Q: What chemical problem does this site pose for a binder? The target is a response regulator receiver domain protein from Chloroflexota, and the binder is a two-helix minibinder.
Target sequence: MSYSLLIVDDNLSLANLYQIVFERQAWRVSRVSSGQEALTSLSAAVPDVVLLDVMMPDMNGIEVCRRIRDAYPTPPPRIVVYTANARSETRETSLAAGADIFFTKTVSVFELPARILAYLQQTDRPG
Starting binder: MRRRRRRRRLSARERRQFREALRHYIDYLERALEGEGEDASEEEREQLERQYREAVRMLRELSQ

The two are predicted to dock like this:
Amino acid sequence: MSYSLLIVDDNLSLANLYQIVFERQAWRVSRVSSGQEALTSLSAAVPDVVLLDVMMPDMNGIEVCRRIRDAYPTPPPRIVVYTANARSETRETSLAAGADIFFTKTVSVFELPARILAYLQQTDRPG
Amino acid sequence: MRRRRRRRRLSARERRQFREALRHYIDYLERALEGEGEDASEEEREQLERQYREAVRMLRELSQ
Repeated sequence: MSYSLLIVDDNLSLANLYQIVFERQAWRVSRVSSGQEALTSLSAAVPDVVLLDVMMPDMNGIEVCRRIRDAYPTPPPRIVVYTANARSETRETSLAAGADIFFTKTVSVFELPARILAYLQQTDRPG
Repeated sequence: MRRRRRRRRLSARERRQFREALRHYIDYLERALEGEGEDASEEEREQLERQYREAVRMLRELSQ
């Protein structure tokens, strides 16, 4: 069984890279470019993980995170924020909005699938 | 740990797409390492340099 990922990012080049990286690790990947599209996608199929950046210029990523968590109060999906913004306030606000994991871009994109998988396996206890 | 590392052979199109994505990512990392606006810690800079070298290595492998 493979894990599923929804990438929420309006930067097509980065989203394309993320998709390739995860698919090479046998994840099933979908992509959307807005919070509205993310909610629509989730209503059709809830992924194991949502990956999003809070520094998107045309989309408030923290607000997207909050809206997803409002619609899905408990995992799945797990919400992973992956952002260049290393400010502690951004981390705190993201977690308060419902993110499960906060990574800065100092974490290698190539390590993301393994790190997320480890998190899922450690928290994959039935509630 | 049930990590299944099934190395799949990439089609010519998939290899081309990956190379293009890596080139854009390398450009992004180069700008971040030039460090003009943000005072990244030495630790953060070292991690970005590792990512840069890794991305370059992968691009070279895809070009063979």

A: The site is mixed. The target offers a greasy patch, with Leu14, Leu17 and Ile20 on one helix and Phe110 on another, but polar and charged groups border it: Ser13, Asn16, Arg24, Lys105, Thr106 and Ser108. A binder has to bury nonpolar side chains without leaving those polar groups unsatisfied. In the starting model, the binder's helix 1 covers the greasy patch with Phe18, Ala21, Leu22 and Tyr25, while its helix 2 brings Gln47, Gln51 and Glu54 to the polar loop and Met58 to Phe110. Structures and binding effects here are all computational predictions; none comes from an experiment.

Q: Start with the binder's Ala21, on helix 1 against the target's Leu17. Should A21K go into the affinity-maturation round?

A: No; it is predicted to undermine binding, so the parent sequence stays the starting design. Ala21 is a small nonpolar contact for Leu17. The model finds no dependable placement for Lys21, so its new contacts can't be read. A likely reason is that a long, charged side chain suits this greasy spot poorly.

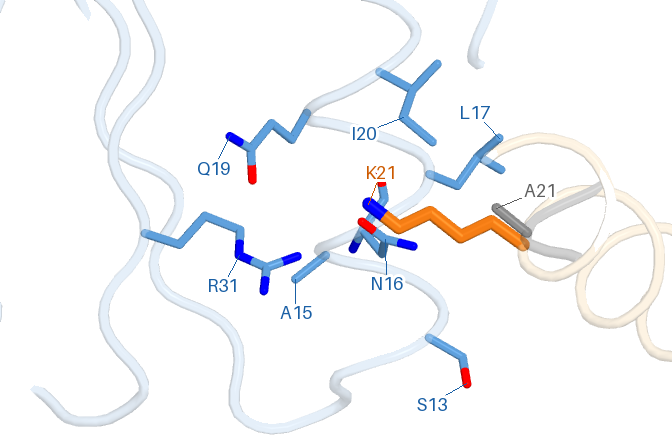
A21K, with the old side chain in gray, the new one in orange and target residues including Leu17 and Ile20 in blue. In every panel, a dashed line is a polar contact in that particular model; some don't hold up in repeat predictions, and the text doesn't count them.

Q: Next, a pair on the same parent sequence: Y28L on helix 1 and E54P on helix 2. Predict the consequence for target engagement.

A: Probably weaker engagement, and the parent sequence is unchanged. Tyr28 only grazes the target's Ala84 and Lys105, whereas Glu54 hydrogen-bonds to Ser108 and packs against Phe110. Neither new residue is placed reliably. Proline cannot offer the side-chain hydrogen bond that Glu54 makes, which may explain the loss, but this trial cannot separate the two substitutions.

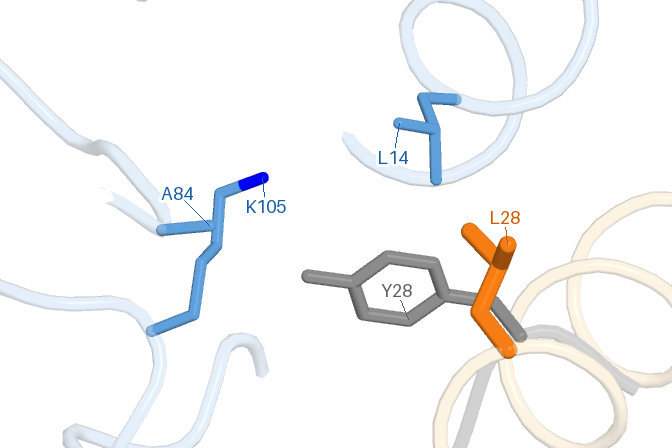
Y28L beside the target's Leu14, Ala84 and Lys105.

Q: Now Q47F with A55N, both on helix 2. Any binding benefit?

A: None. The pair is a predicted liability, and the parent sequence stands. Gln47 hydrogen-bonds to the target's Thr106 and packs against it; Ala55 just brushes Phe110. The variant's pose is too uncertain to show what replaces those contacts. Phenylalanine cannot hydrogen-bond through its side chain, a plausible cost beside Thr106, though Asn55 may contribute too.

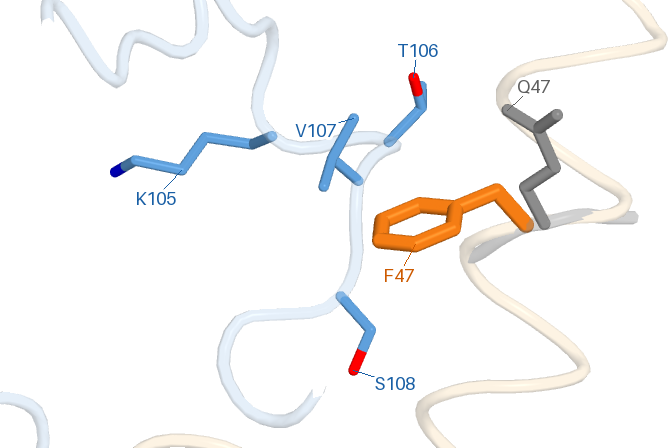
Q47F near the target's Lys105, Thr106, Val107 and Ser108.

Q: Should I prioritize R2H plus M58L when choosing which binders to make? Arg2 is in the N-terminal loop, and Met58 is on helix 2 facing Phe110.

A: No particular reason; predicted binding is about the same, and the parent sequence is kept. Residue 2 has no steady target contact as arginine or histidine. Leu58 still packs on Phe110, as Met58 does, presumably because both are nonpolar and similar in size.

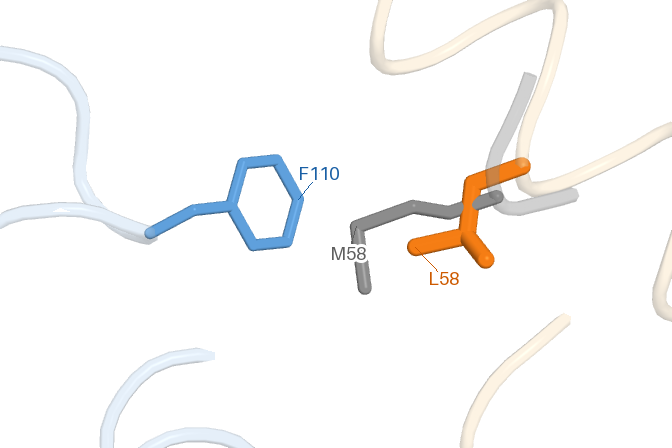
M58L against the target's Phe110.

Q: If you tried R5H in the binder's N-terminal loop, what outcome for binding would you anticipate?

A: Essentially no change is predicted, so the parent sequence remains as it is. Neither Arg5 nor His5 holds a steady contact with the target. With nothing gained or lost there, a flat result is unsurprising.

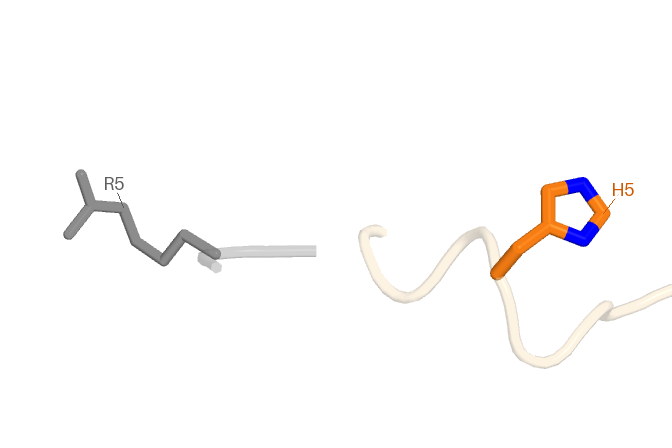
R5H in the binder's loop, with no target residue close enough to be drawn.

Q: Take the same loop position with a different residue, R5F, and add Q51N on helix 2. Should that pair go into the affinity-maturation round?

A: Yes; it is predicted to boost binding, and both substitutions enter the parent sequence. Asn51 keeps what Gln51 does: its side chain hydrogen-bonds to the backbone of the target's Lys105 and Thr106, and it packs on Ser108. Phe5 has no steady contact in this model. Elsewhere, Tyr25 gains a hydrogen bond to the backbone of Val109, while Phe18 loses its packing on Arg24. The contacts don't show which substitution earns the gain.

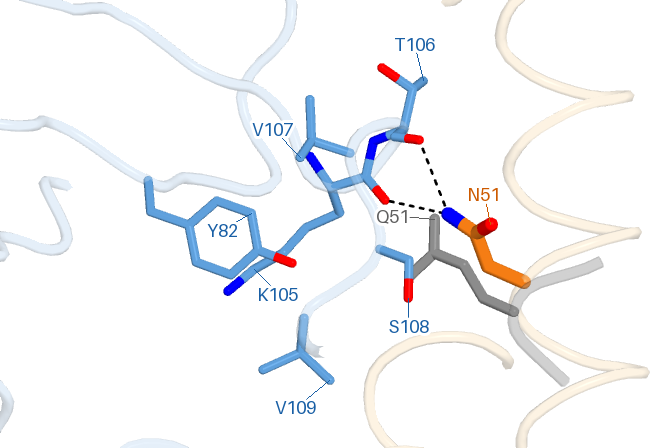
Q51N by the target's Lys105, Thr106 and Ser108.

Q: On that new parent sequence, predict the consequence of Y25L with Q47E. Tyr25 is on helix 1, Gln47 on helix 2.

A: Probably much weaker engagement; neither substitution is kept. Tyr25 packs on the target's Leu17 and Val109 and hydrogen-bonds to the backbone of Val109, while Gln47 packs on Thr106. The variant has no trustworthy pose. Leucine is greasy but has no hydroxyl for that hydrogen bond, a likely part of the cost. Glu47 also adds a negative charge, and the trial doesn't isolate either effect.

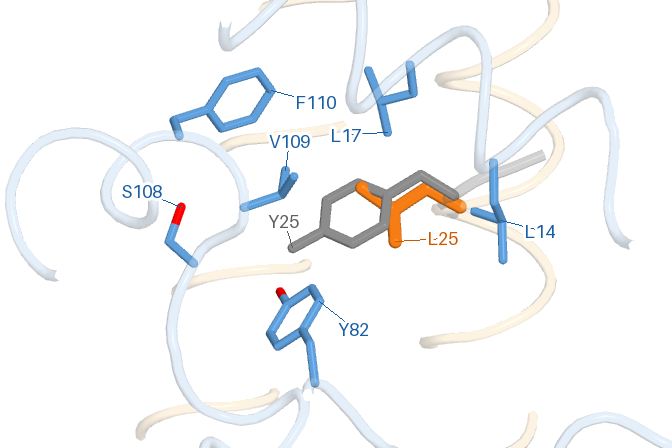
Y25L near the target's Leu14, Leu17, Val109 and Phe110.

Q: What about Y28L alone, without a change at Glu54? Any binding benefit?

A: Yes, a predicted benefit, and Leu28 joins the parent sequence. In the current model Tyr28 packs on the target's Leu14 and Lys105; Leu28 keeps Leu14 and gives up Lys105. A compact nonpolar side chain probably suits Leu14 well. This also casts suspicion on E54P in the earlier pair, although the parent sequence was different then.

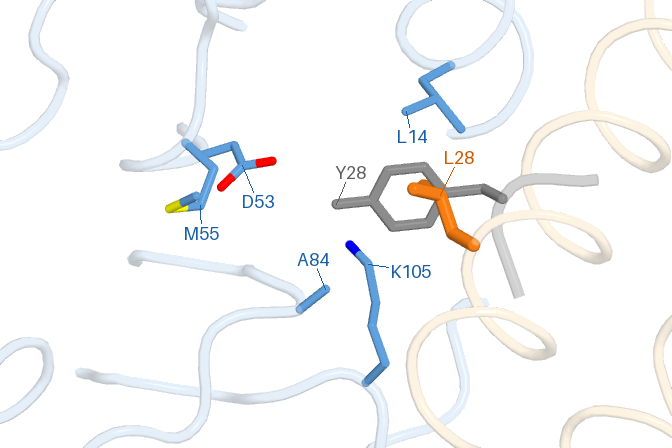
Y28L near the target's Leu14, Ala84 and Lys105.

Q: Should I prioritize R8P with Y25R? Arg8 is in the loop near the target's Arg24, and Tyr25 is the helix 1 residue discussed above.

A: No, deprioritize it; predicted binding falls sharply, and the parent sequence is retained. Arg8 makes only marginal contact with Arg24, but Tyr25 still packs on Leu17 and Val109 and bonds to the Val109 backbone. The model can't place either replacement confidently. Arginine brings charge to a largely nonpolar pocket, which probably hurts, though Pro8 could add to the damage.

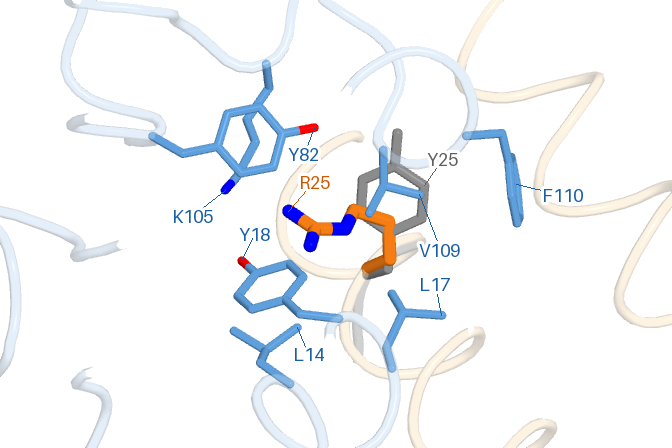
Y25R near the target's Leu14, Leu17, Val109 and Phe110.

Q: If you tried F5A together with Y25L, what outcome for binding would you anticipate?

A: A steep predicted decline; the parent sequence keeps both aromatic residues. Phe5 now packs on the target's Ile20, Val21 and Arg24, contacts absent when it first appeared. Tyr25 has its usual packing and hydrogen bond. No reliable pose shows what survives. Both substitutions remove an aromatic ring from the interface, so either or both could be responsible.

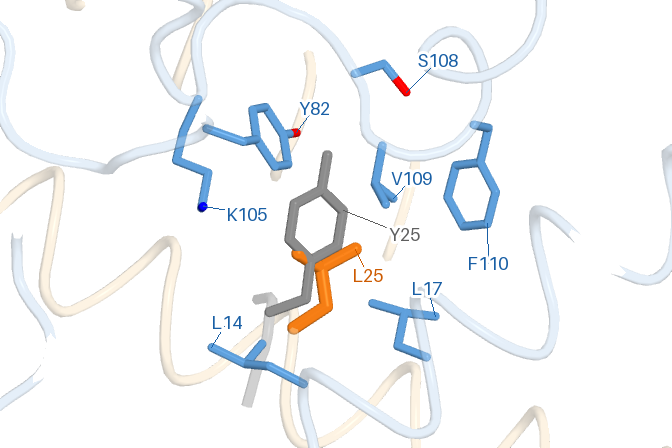
Y25L near the target's Leu14, Leu17, Val109 and Phe110.

Q: Should R8N plus E20Q go into the affinity-maturation round? Glu20 is on helix 1, near the target's Ser13.

A: Optional; predicted binding is about the same, and the parent sequence doesn't change. Arg8's faint contact with Arg24 disappears with asparagine. Gln20 skims Ser13 just as Glu20 does. Both positions contribute little contact to begin with, which fits the flat result.

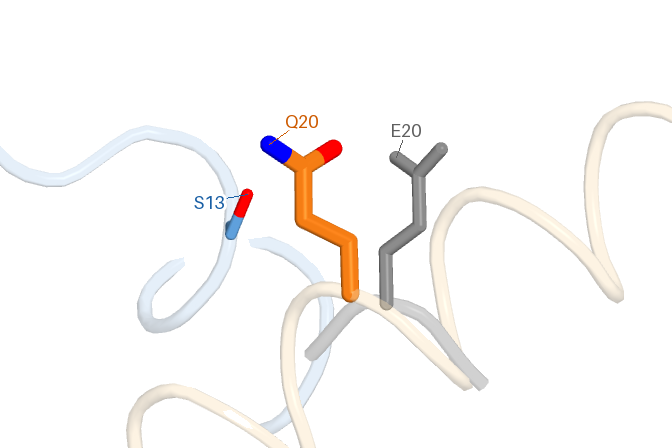
E20Q beside the target's Ser13.

Q: Predict the consequence of R8Q with E14K for target engagement. Glu14 is on helix 1.

A: Probably no real change, so neither substitution is carried forward. Gln8 does gain a hydrogen bond to the target's Arg24 and packs on it, where Arg8 scarcely reaches. Residue 14 has no steady contact before or after. The new bond to Arg24 brings no visible predicted gain, and the contacts don't say why.

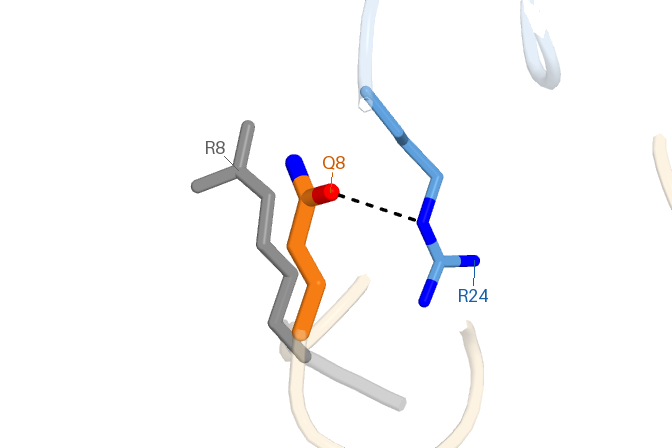
R8Q beside the target's Arg24.

Q: Any binding benefit from R8Q when it is paired with E54W on helix 2?

A: None. It's a predicted liability, and Glu54 stays in the parent sequence. Glu54 hydrogen-bonds to the target's Ser108 and packs on Phe110; Trp54 keeps the packing but loses the bond. Gln8 has no steady contact this time. Since R8Q is roughly neutral in the previous trial, Trp54 is the likelier culprit, perhaps because it gives up that polar contact.

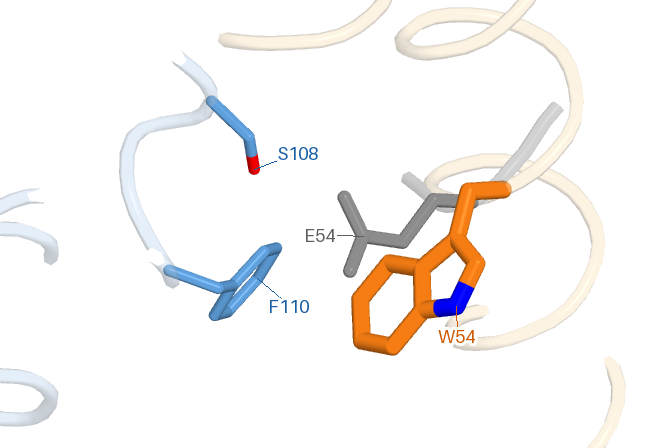
E54W by the target's Ser108 and Phe110.

Q: Should I prioritize R7F with Q47F? Arg7 is in the loop near Arg24, and Gln47 faces Thr106.

A: No, deprioritize it; binding is predicted to fall, and the parent sequence holds. Phe7 packs on the target's Arg24, which Arg7 merely brushes, and Phe47 still packs on Thr106, as Gln47 does. The listed contacts therefore don't explain the drop. Q47F has now appeared in two losing pairs, which makes it suspect without proving it at fault.

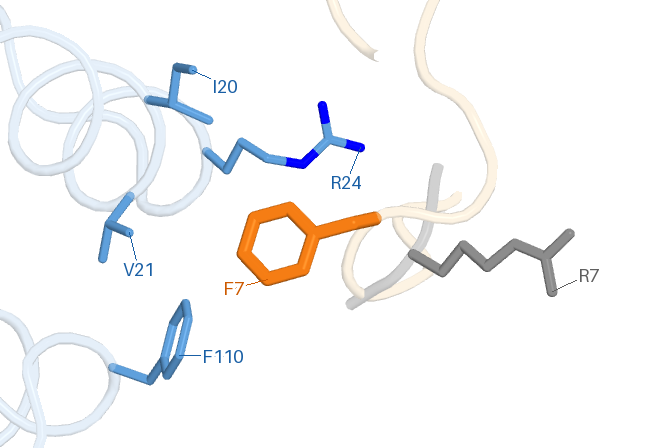
R7F near the target's Ile20, Val21, Arg24 and Phe110.

Q: If you tried Q17N on helix 1 with Y52R on helix 2, what outcome for binding would you anticipate?

A: An improvement is predicted, and both substitutions enter the parent sequence. Gln17 lightly touches the target's Asn16; Asn17 does the same and also grazes Ile20. Residue 52 has no steady contact as tyrosine or arginine. The backbone of Arg8 gains a hydrogen bond to Arg24. These are small shifts, and they don't reveal which substitution helps.

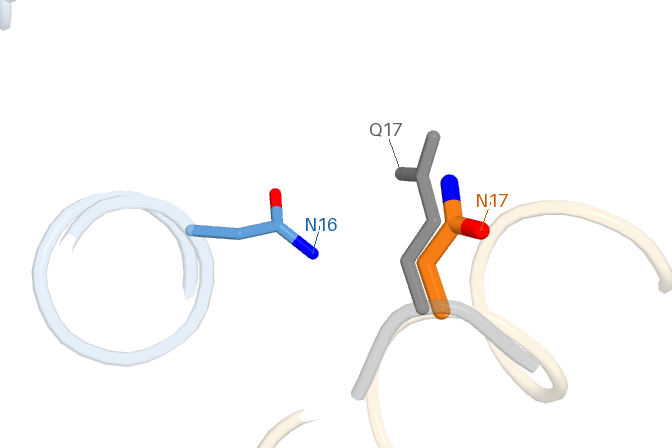
Q17N beside the target's Asn16.

Q: On this updated parent sequence, should R7K and A32M go into the affinity-maturation round? Arg7 is in the loop, Ala32 on helix 1.

A: Yes; they are predicted to boost binding, and both are accepted. Ala32 has no steady contact, but Met32 packs on the target's Ala84 and Lys105. Residue 7 has none before or after, and the Arg8 backbone bond to Arg24 is lost. Met32's longer nonpolar side chain is the likelier source of the gain, though Lys7 isn't tested separately.

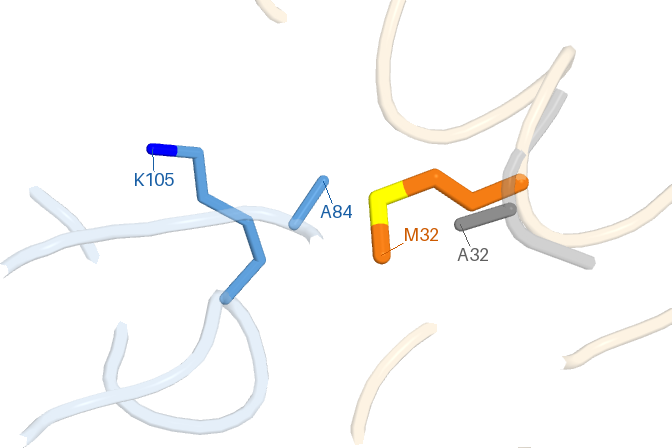
A32M against the target's Ala84 and Lys105.

Q: Which design is best overall, then?

A: The last one, carrying R5F, Q51N, Y28L, Q17N, Y52R, R7K and A32M. It is predicted to bind far better than the starting design, with a confidently modelled interface.
Final binder: MRRRFRKRRLSARERRNFREALRHYIDLLERMLEGEGEDASEEEREQLERNRREAVRMLRELSQ

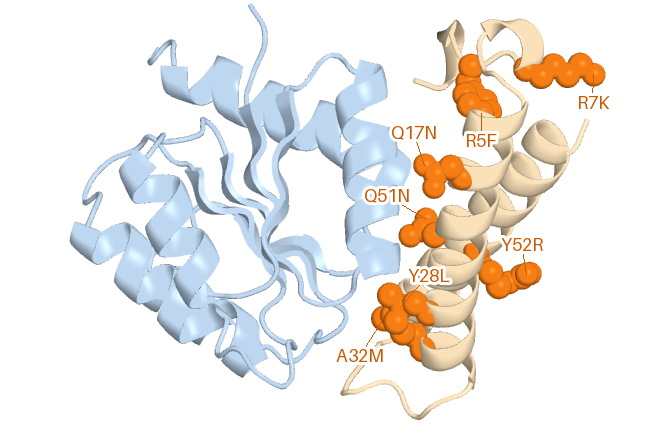
The whole final complex, with the target in pale blue, the binder in pale orange and the side chains that differ from the start as orange spheres.

Q: What does this target want from a binder?

A: The predictions favor a nonpolar helix 1 with one well-placed polar group. Phe18, Ala21 and Leu22 cover the target's Leu17 and its neighbors, and position 21 should not become lysine. Tyr25 looks central: every trial that replaces it, with leucine or arginine, falls sharply, though always alongside another substitution. Its ring and its bond to the Val109 backbone are both worth keeping. Leucine at 28 is the one gain isolated by a single substitution, and methionine at 32 probably extends the nonpolar contact to Ala84 and Lys105.

Helix 2 needs polar side chains for the loop. Asn51, like Gln51, bonds to the backbone of Lys105 and Thr106. Glu54 bonds to Ser108, and both replacements, proline and tryptophan, coincide with losses. Gln47 is best left alone, since phenylalanine and glutamate there appear only in losing pairs. Position 58 needs a nonpolar side chain for Phe110, and methionine or leucine serves.

The loop is more forgiving. Phe5 comes to pack near Arg24 and is worth keeping, while asparagine or glutamine at position 8 changes little. Above all, the predictions advise against putting charge into the greasy patch or giving up the polar contacts at Ser108 and the Val109 backbone.